The target is a thioredoxin-like fold domain-containing protein from Paenibacillaceae, possibly just one domain of it: MLIEVVTAGPGCSICEKALKAVSQVALEYPQIETQELHVVDQFERLQELGIFSAGAILINRKVEFTSLPSLSKLRERVQDLLNT

The starting binder is a nanobody (VHH), numbered sequentially rather than by an antibody scheme: QVQLVESGGGSVQAGGSLRLSCAASGNTSGILAPGWFRQAPGKEREGVAALGPGFDDPYYADSVKGRFTVSLDNAKNTVYLQMNSLKPEDTALYYCAAEVRPPPAGGGTSILKRYWGQGTQVTVSA

Structure prediction before any mutation:
Amino acid sequence: MLIEVVTAGPGCSICEKALKAVSQVALEYPQIETQELHVVDQFERLQELGIFSAGAILINRKVEFTSLPSLSKLRERVQDLLNT
Amino acid sequence: QVQLVESGGGSVQAGGSLRLSCAASGNTSGILAPGWFRQAPGKEREGVAALGPGFDDPYYADSVKGRFTVSLDNAKNTVYLQMNSLKPEDTALYYCAAEVRPPPAGGGTSILKRYWGQGTQVTVSA
Repeated sequence: MLIEVVTAGPGCSICEKALKAVSQVALEYPQIETQELHVVDQFERLQELGIFSAGAILINRKVEFTSLPSLSKLRERVQDLLNT
Repeated sequence: QVQLVESGGGSVQAGGSLRLSCAASGNTSGILAPGWFRQAPGKEREGVAALGPGFDDPYYADSVKGRFTVSLDNAKNTVYLQMNSLKPEDTALYYCAAEVRPPPAGGGTSILKRYWGQGTQVTVSA
């Protein structure tokens, strides 16, 4: 399972919060990989997906959250996807 | 680059206690989340405990809730796993793990890296 977090430039507190939340959930399962998608370098992909908010989350390359969810919502969705 | 070194494993009787330590060295400022995994013989590796955002709000697997406590000593860059009321089912190789954000290198995609320790054996006899 790949979890991708949309991040903005330096000093983004929402980006740090999102990365830390996703990283905790990733440590619940050994098969989860995590990566950042920087808005500048991934502009065309994010524009096509209609995503422009830092903290948006993709799971297995699909948009799951357009902004940072609560930790419990993130965990619940990850668990649902691992069970299917 | 981060190195993780576990210690504190050993053999105990059921109902006993052990405290595992995981000392982190290298570029520790990039650590986003530290945690513990375990792997019993013939089973897949499973998550045991992890610290949450701000290194509080811990996660525990259901099988260890109320018995295990994860904690951090910031001054020593050391993560602990206090294991109480141990059961034979807790017998496994225990791994420290950390999710790390690499330093900015320019470019748009950064793969977060998970670093693993070598593992420390915990054996609980009936």

The site is a target helix running through Leu19, Lys20, Ser23, Gln24 and Leu27, the loop after it, and a strand carrying Thr34 to His38. The nanobody's CDR1, CDR2 and framework Phe37 lie against the helix and loop, while CDR3 reaches across to pair with the strand. Nothing here is measured in a lab: every structure and every effect comes from computational prediction.

## Trial 1: position 99

Changing the binder's Glu99 to Tyr likely disfavors complex formation. Glu99, in CDR3, rests against target Ser23 and Leu27. The variant has no reliable modelled pose, so I can only suggest that a rigid ring fits poorly where a flexible side chain sits. Glu99 stays.

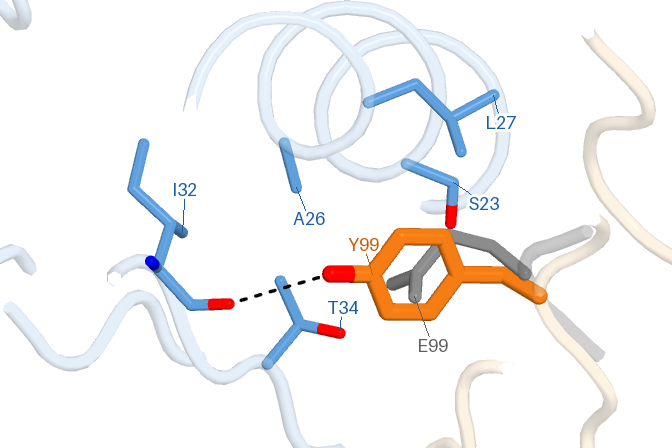
Glu99 to Tyr near target Ser23 and Leu27, with the old side chain gray, the new one orange and target residues blue. Here and below, any dashes link polar atoms that lie close in one sampled model; a bond that most other predictions lack is treated as absent in the text.

## Trial 2: position 32

In this binder, Leu32 to Asp is predicted to reduce binding. The CDR1 leucine lies against target Leu19, Lys20 and Ser23, whereas the variant cannot be placed with confidence. A short, charged side chain probably covers that partly greasy patch badly, even with a lysine nearby. Leu32 stays.

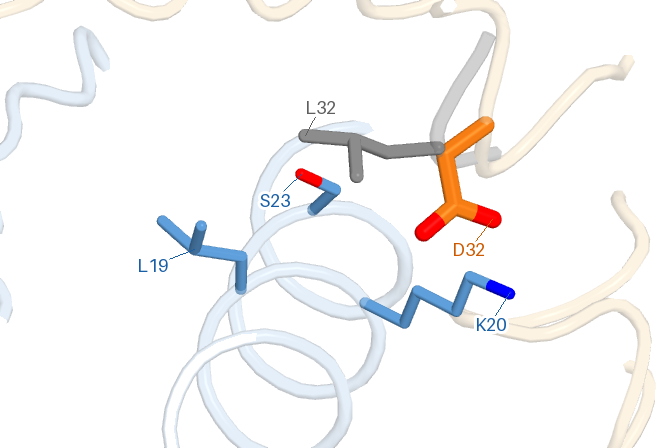
Leu32 to Asp, overlaid on the earlier design's pose, with target Leu19, Lys20 and Ser23.

## Trial 3: position 109

Against the best design so far, Thr109 to Asn is predicted to leave the nanobody about as good a binder. Both residues at this CDR3 position touch target Gln35 and hydrogen-bond to Gln42, so one small polar group seems to stand in for another. Thr109 remains.

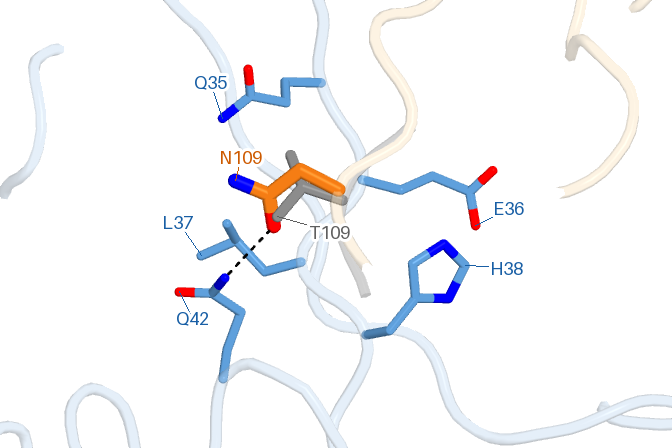
Thr109 to Asn beside target Gln35 and Gln42.

## Trial 4: position 52

Gly52 to Ser likely favors complex formation. The CDR2 glycine only grazes target Gln24, while serine sits against Lys20 and Gln24 and makes a backbone hydrogen bond to the latter. The loop also resettles: binder Pro53 loses its packing on target Lys20 and Ala21, and binder Phe55 picks up Lys17 and Ala21. A small side chain plausibly fills a gap against the helix. Ser52 is carried forward.

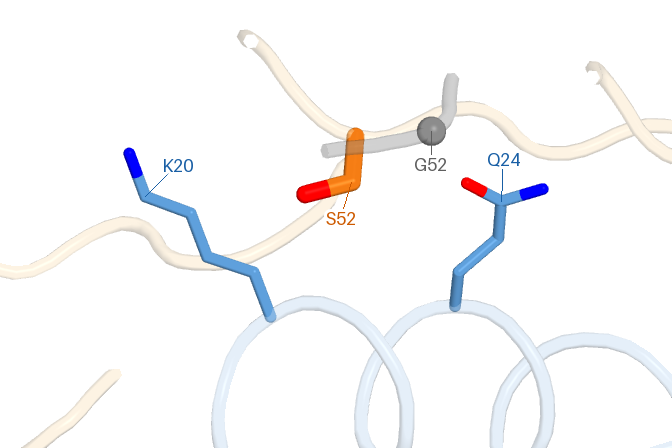
Gly52 to Ser with target Lys20 and Gln24.

## Trial 5: position 109

In the Ser52 background, Thr109 to Arg is not expected to alter binding appreciably. Threonine's contact with target Gln42 gives way to a hydrogen bond from arginine to Gln35. Elsewhere, binder Gly108 gains a hydrogen bond to target Gln42, and binder Arg101 loses a salt bridge to Glu16. These trades may cancel, and Thr109 stays.

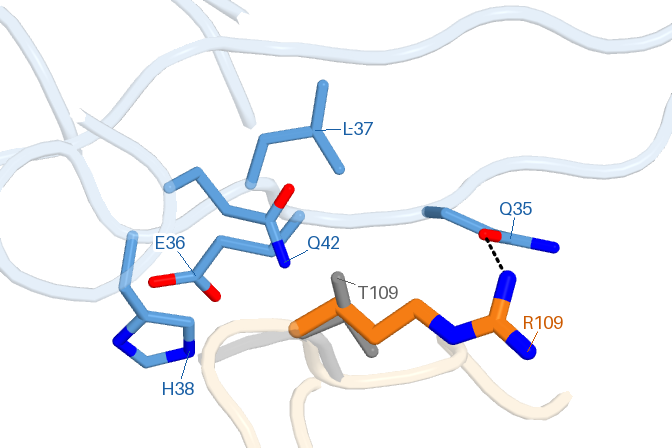
Thr109 to Arg near target Gln35 and Gln42.

## Trial 6: position 97

Compared with the best design so far, Ala97 to Glu is predicted to give a much poorer binder. The alanine, at the base of CDR3, just brushes target Leu27, and the variant yields no trustworthy pose. My inference is that there is little room for a larger, charged group beside that hydrophobic residue. Ala97 is retained.

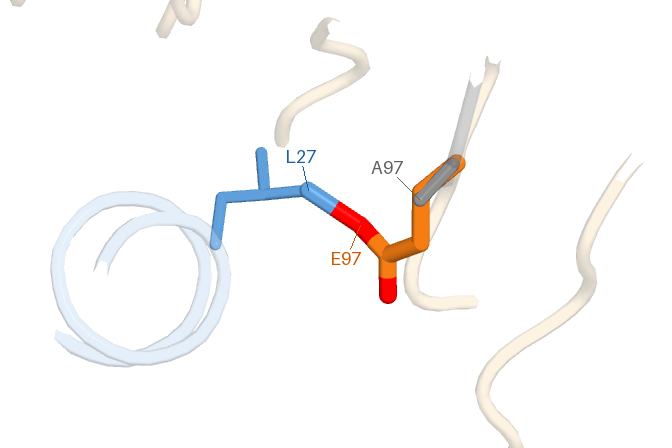
Ala97 to Glu next to target Leu27.

## Trial 7: position 110

Ser110 to Thr likely helps the complex form. Both CDR3 residues pair backbone to backbone with target Glu36, lie against it, and hydrogen-bond to His38, so the local contacts do not explain the gain. Threonine's branched side chain prefers an extended backbone, which may steady the strand pairing while keeping the hydroxyl. Thr110 is carried forward.

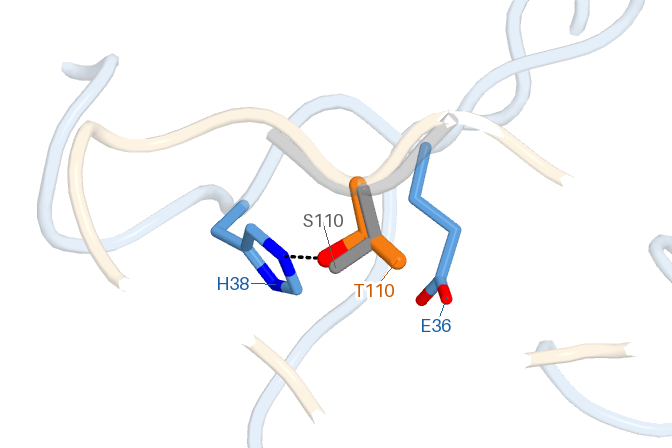
Ser110 to Thr with target Glu36 and His38.

## Trial 8: position 34

In this binder, Pro34 to Val is predicted to boost binding. Either CDR1 residue only skims target Leu27, and the differences appear elsewhere. Binder Ser52 gains a hydrogen bond to target Gln24, Pro53 gains one to Lys20, and Phe37 reaches Glu28, although binder Ala50 loses Leu27 and Asp57 loses a salt bridge to Arg75. Removing proline's backbone constraint may let the loops seat better. Val34 is carried forward.

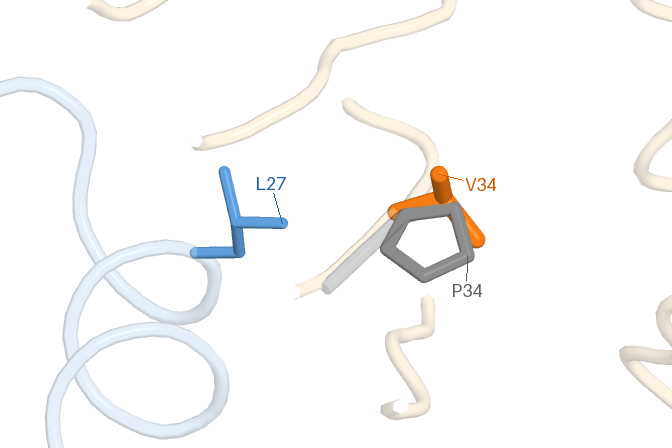
Pro34 to Val near target Leu27.

## Trial 9: position 52

Against the best design so far, Ser52 to Leu is predicted to make a far weaker binder. Serine now hydrogen-bonds to target Gln24 and the backbone of Lys20, while leucine merely leans on both. Binder Pro53 also loses its bond to target Lys20, and Phe55 loses Ala21. This spot appears too tight and polar for leucine, so Ser52 stays.

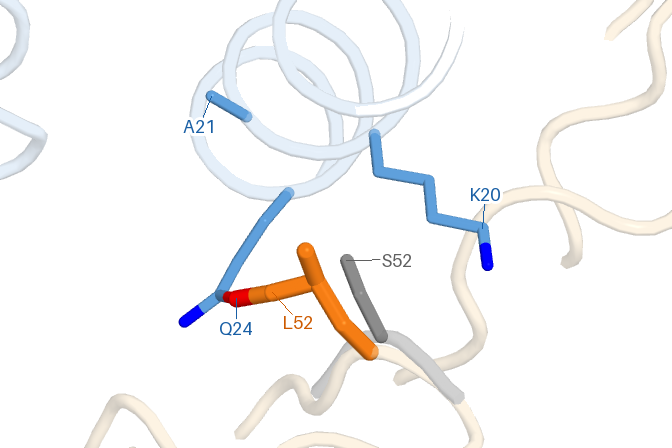
Ser52 to Leu with target Lys20, Ala21 and Gln24.

## Trial 10: position 109

Thr109 to Lys likely leaves complex formation about unaffected. In the current design, threonine makes only glancing contact with the target. Lysine reaches target Leu37 but brings its positive charge near Arg45. With Asn and Arg also neutral, this side chain seems to matter little. Thr109 remains.

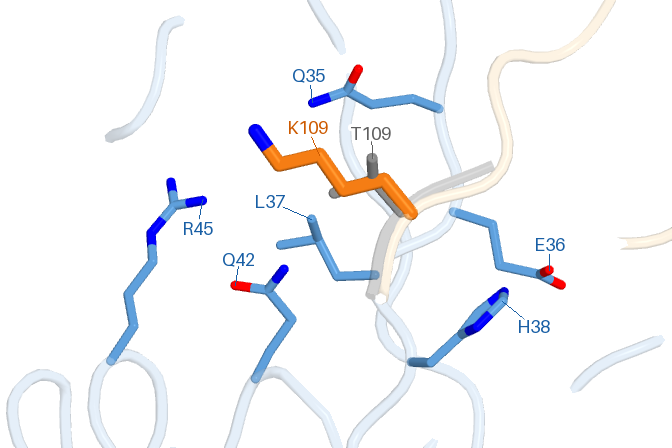
Thr109 to Lys near target Leu37 and Arg45.

## Trial 11: position 114

In this nanobody, Arg114 to His is expected to weaken binding. The CDR3 arginine lies on target Leu27 and hydrogen-bonds to the backbone of Ala26, Tyr29, Pro30 and Ile32, where the helix ends and turns. Its guanidinium group suits the carbonyl oxygens exposed at such a turn. Histidine, apparently too short, only grazes Ala26 and Leu27. Arg114 stays.

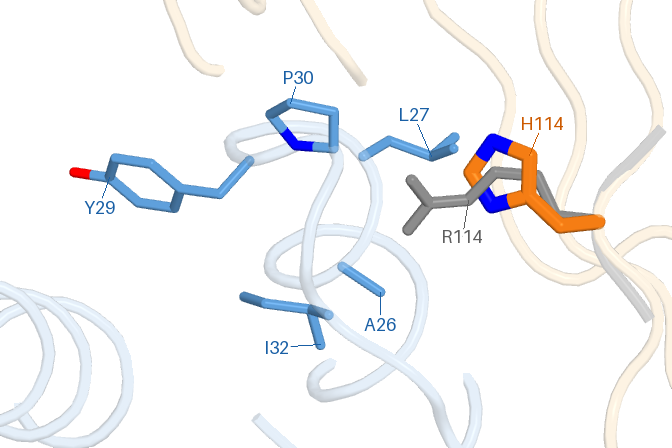
Arg114 to His with target Ala26, Leu27, Tyr29, Pro30 and Ile32.

## Trial 12: position 34

Relative to the best design so far, Val34 to Tyr is predicted to leave the binder essentially unchanged. Tyrosine also hardly meets target Leu27, while binder Ala50 regains that residue and Phe37 loses Glu28. Such different side chains faring alike suggests that the earlier gain came from removing proline. Val34 remains.

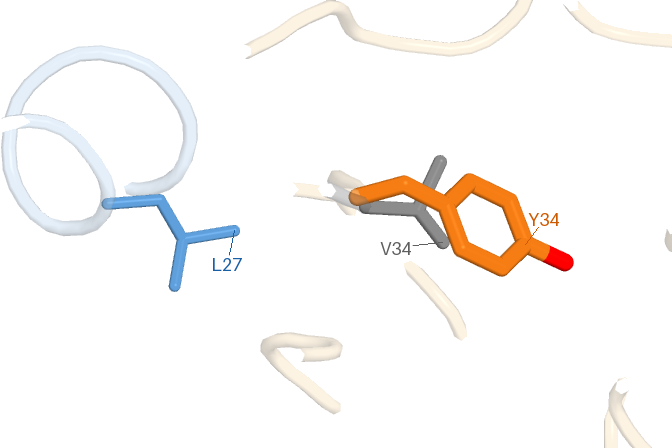
Val34 to Tyr near target Leu27.

## Trial 13: position 114

Arg114 to Tyr likely disfavors complex formation strongly. The ring still covers target Leu27, but arginine's bonds to the target backbone vanish. Binder Phe37 also loses target Tyr29, and Glu99 loses Leu27, so the ring may disturb its neighbors too. Arg114 is retained.

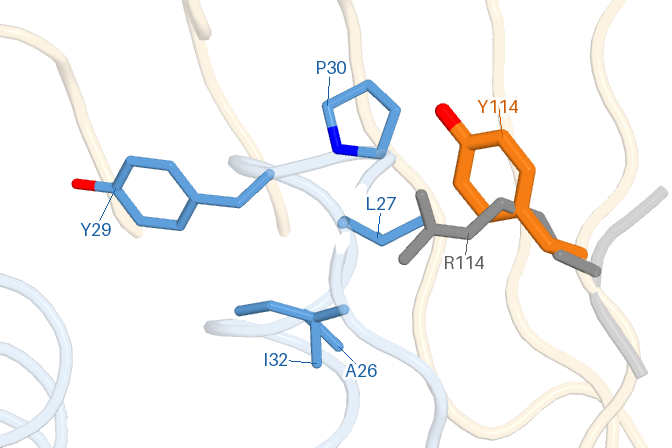
Arg114 to Tyr beside target Leu27 and the Tyr29–Pro30 loop.

## Trial 14: position 101

In this binder, Arg101 to Trp is predicted to reduce binding sharply. The CDR3 arginine touches target Leu19 and forms a salt bridge with Glu36. Tryptophan contacts both and hydrogen-bonds to Glu36, but cannot pair charges. Binder Gly108 also loses its bonds to target His38 and Gln42, so both lost charge and a displaced loop may contribute. Arg101 stays.

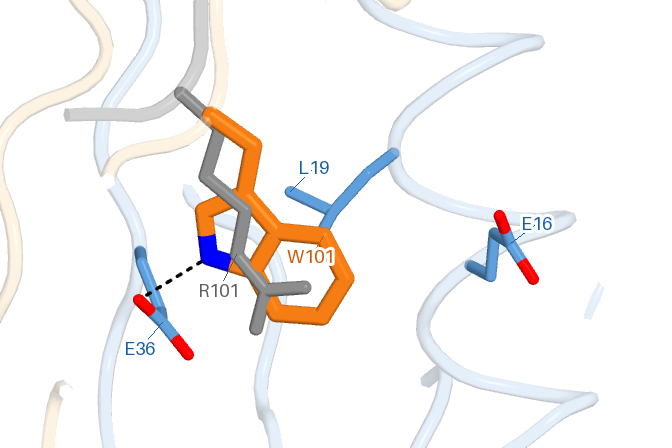
Arg101 to Trp with target Glu16, Leu19 and Glu36.

## Trial 15: position 114

Against the best design so far, Arg114 to Thr is predicted to give a poorer binder. Threonine scarcely reaches target Leu27 and makes none of arginine's hydrogen bonds. As with histidine, being polar seems insufficient without the length. Arg114 remains.

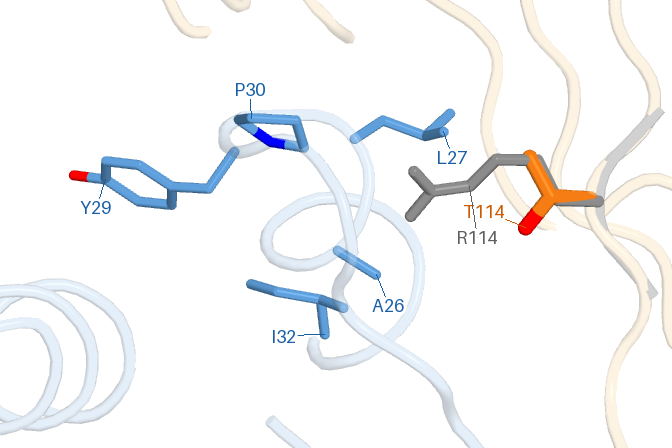
Arg114 to Thr near target Ala26 and Leu27.

## Trial 16: position 108

Gly108 to Ser likely makes little difference to complex formation. Serine preserves this CDR3 position's backbone pairing with target His38, still hydrogen-bonds to Gln42, and adds packing on Asp41 and Gln42. The shared backbone interaction is presumably what counts. Gly108 stays.

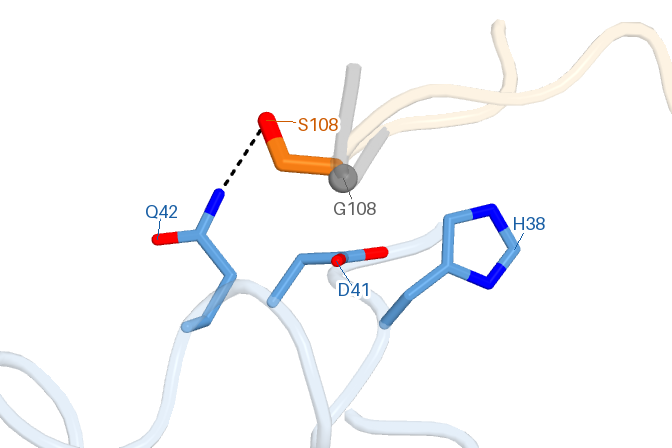
Gly108 to Ser with target His38, Asp41 and Gln42.

## Trial 17: position 32

In this design, Leu32 to Ile is expected to lower binding. Both isomers touch target Leu19, Lys20 and Ser23, and CDR3 even gains some packing, so the contacts do not account for the drop. Alongside the Asp result, it suggests that shape matters as well as hydrophobicity. Leu32 is retained.

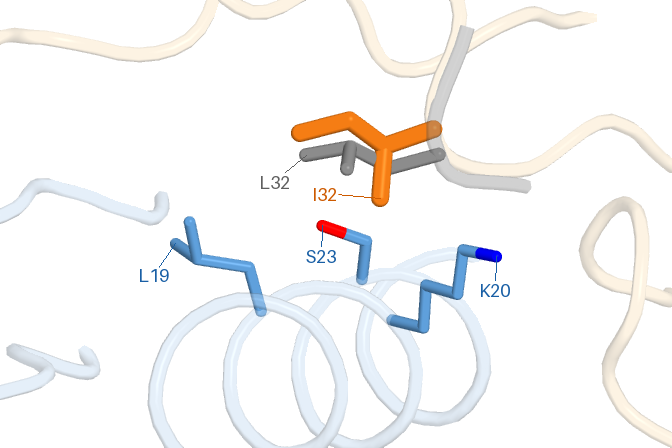
Leu32 to Ile against target Leu19, Lys20 and Ser23.

## Trial 18: position 52

Compared with the best design so far, Ser52 to Asp is predicted to make a weaker binder. Aspartate keeps the backbone bond to target Gln24 but loses serine's other hydrogen bonds, and binder Pro53 and Phe55 lose contacts with the helix. Like leucine, it is bigger than serine and has no hydroxyl to donate, which may explain both results. Ser52 stays.

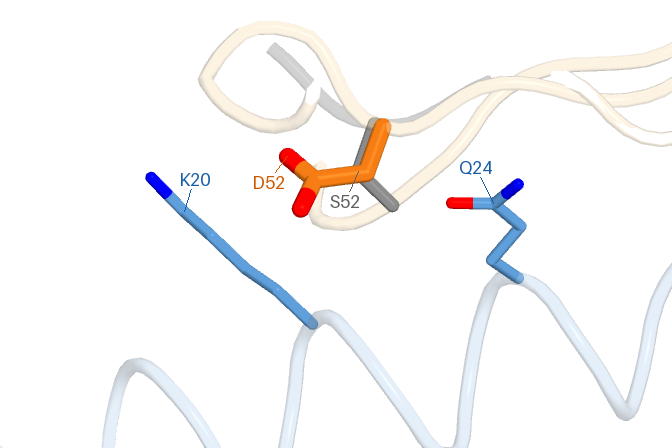
Ser52 to Asp with target Lys20 and Gln24.

## Trial 19: position 114

Arg114 to Phe likely works heavily against complex formation. As with tyrosine, packing on target Leu27 survives but the bonds to the target backbone go. Binder Phe37 loses target Glu28 and Tyr29, and Glu99 loses Leu27. New contacts between Leu27 and binder Ala33 and Ala50 apparently cannot compensate. Arg114 remains.

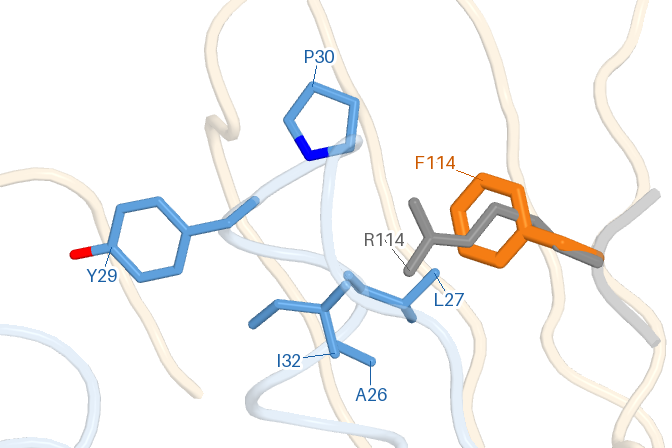
Arg114 to Phe with target Ala26, Leu27, Tyr29, Pro30 and Ile32.

## The resulting design

The best design overall combines Gly52 to Ser, Ser110 to Thr and Pro34 to Val. It is predicted to bind far better than the starting nanobody, with a confidently modelled interface.

Its sequence is: QVQLVESGGGSVQAGGSLRLSCAASGNTSGILAVGWFRQAPGKEREGVAALSPGFDDPYYADSVKGRFTVSLDNAKNTVYLQMNSLKPEDTALYYCAAEVRPPPAGGGTTILKRYWGQGTQVTVSA

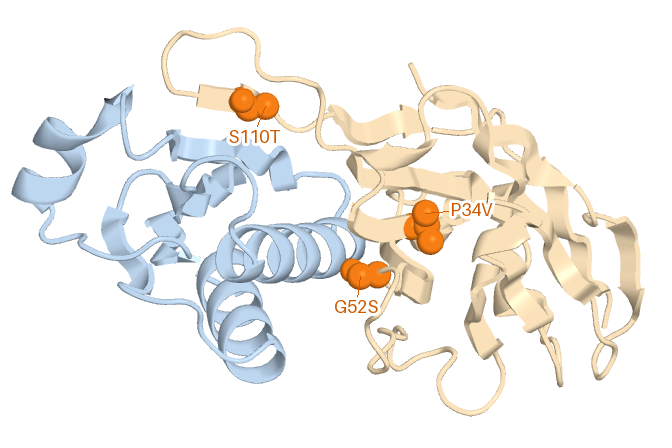
The whole final complex, with the target pale blue, the binder pale orange and the side chains that differ from the start as orange spheres.

## What this target wants

The predictions favor arginine at binder position 114, reaching the target backbone at the end of the helix, and at 101, pairing with target Glu36. Along the helix, they favor leucine at binder 32 against target Leu19, Lys20 and Ser23, and a small hydroxyl side chain, serine, at 52 beside Lys20 and Gln24. Along the strand, they favor keeping the backbone pairing of binder 108, 110 and 112, with threonine at 110. Binder 109 tolerates varied polar residues, 108 accepts serine, and 34 takes valine or tyrosine in preference to proline.

The predictions argue against aromatic rings at binder 99, 101 and 114, shorter residues at 114, acidic residues at 32 and 97, and larger side chains at 52. Even isoleucine at 32 is disfavored. Above all, avoid trading a well-placed hydrogen bond or salt bridge for hydrophobic bulk.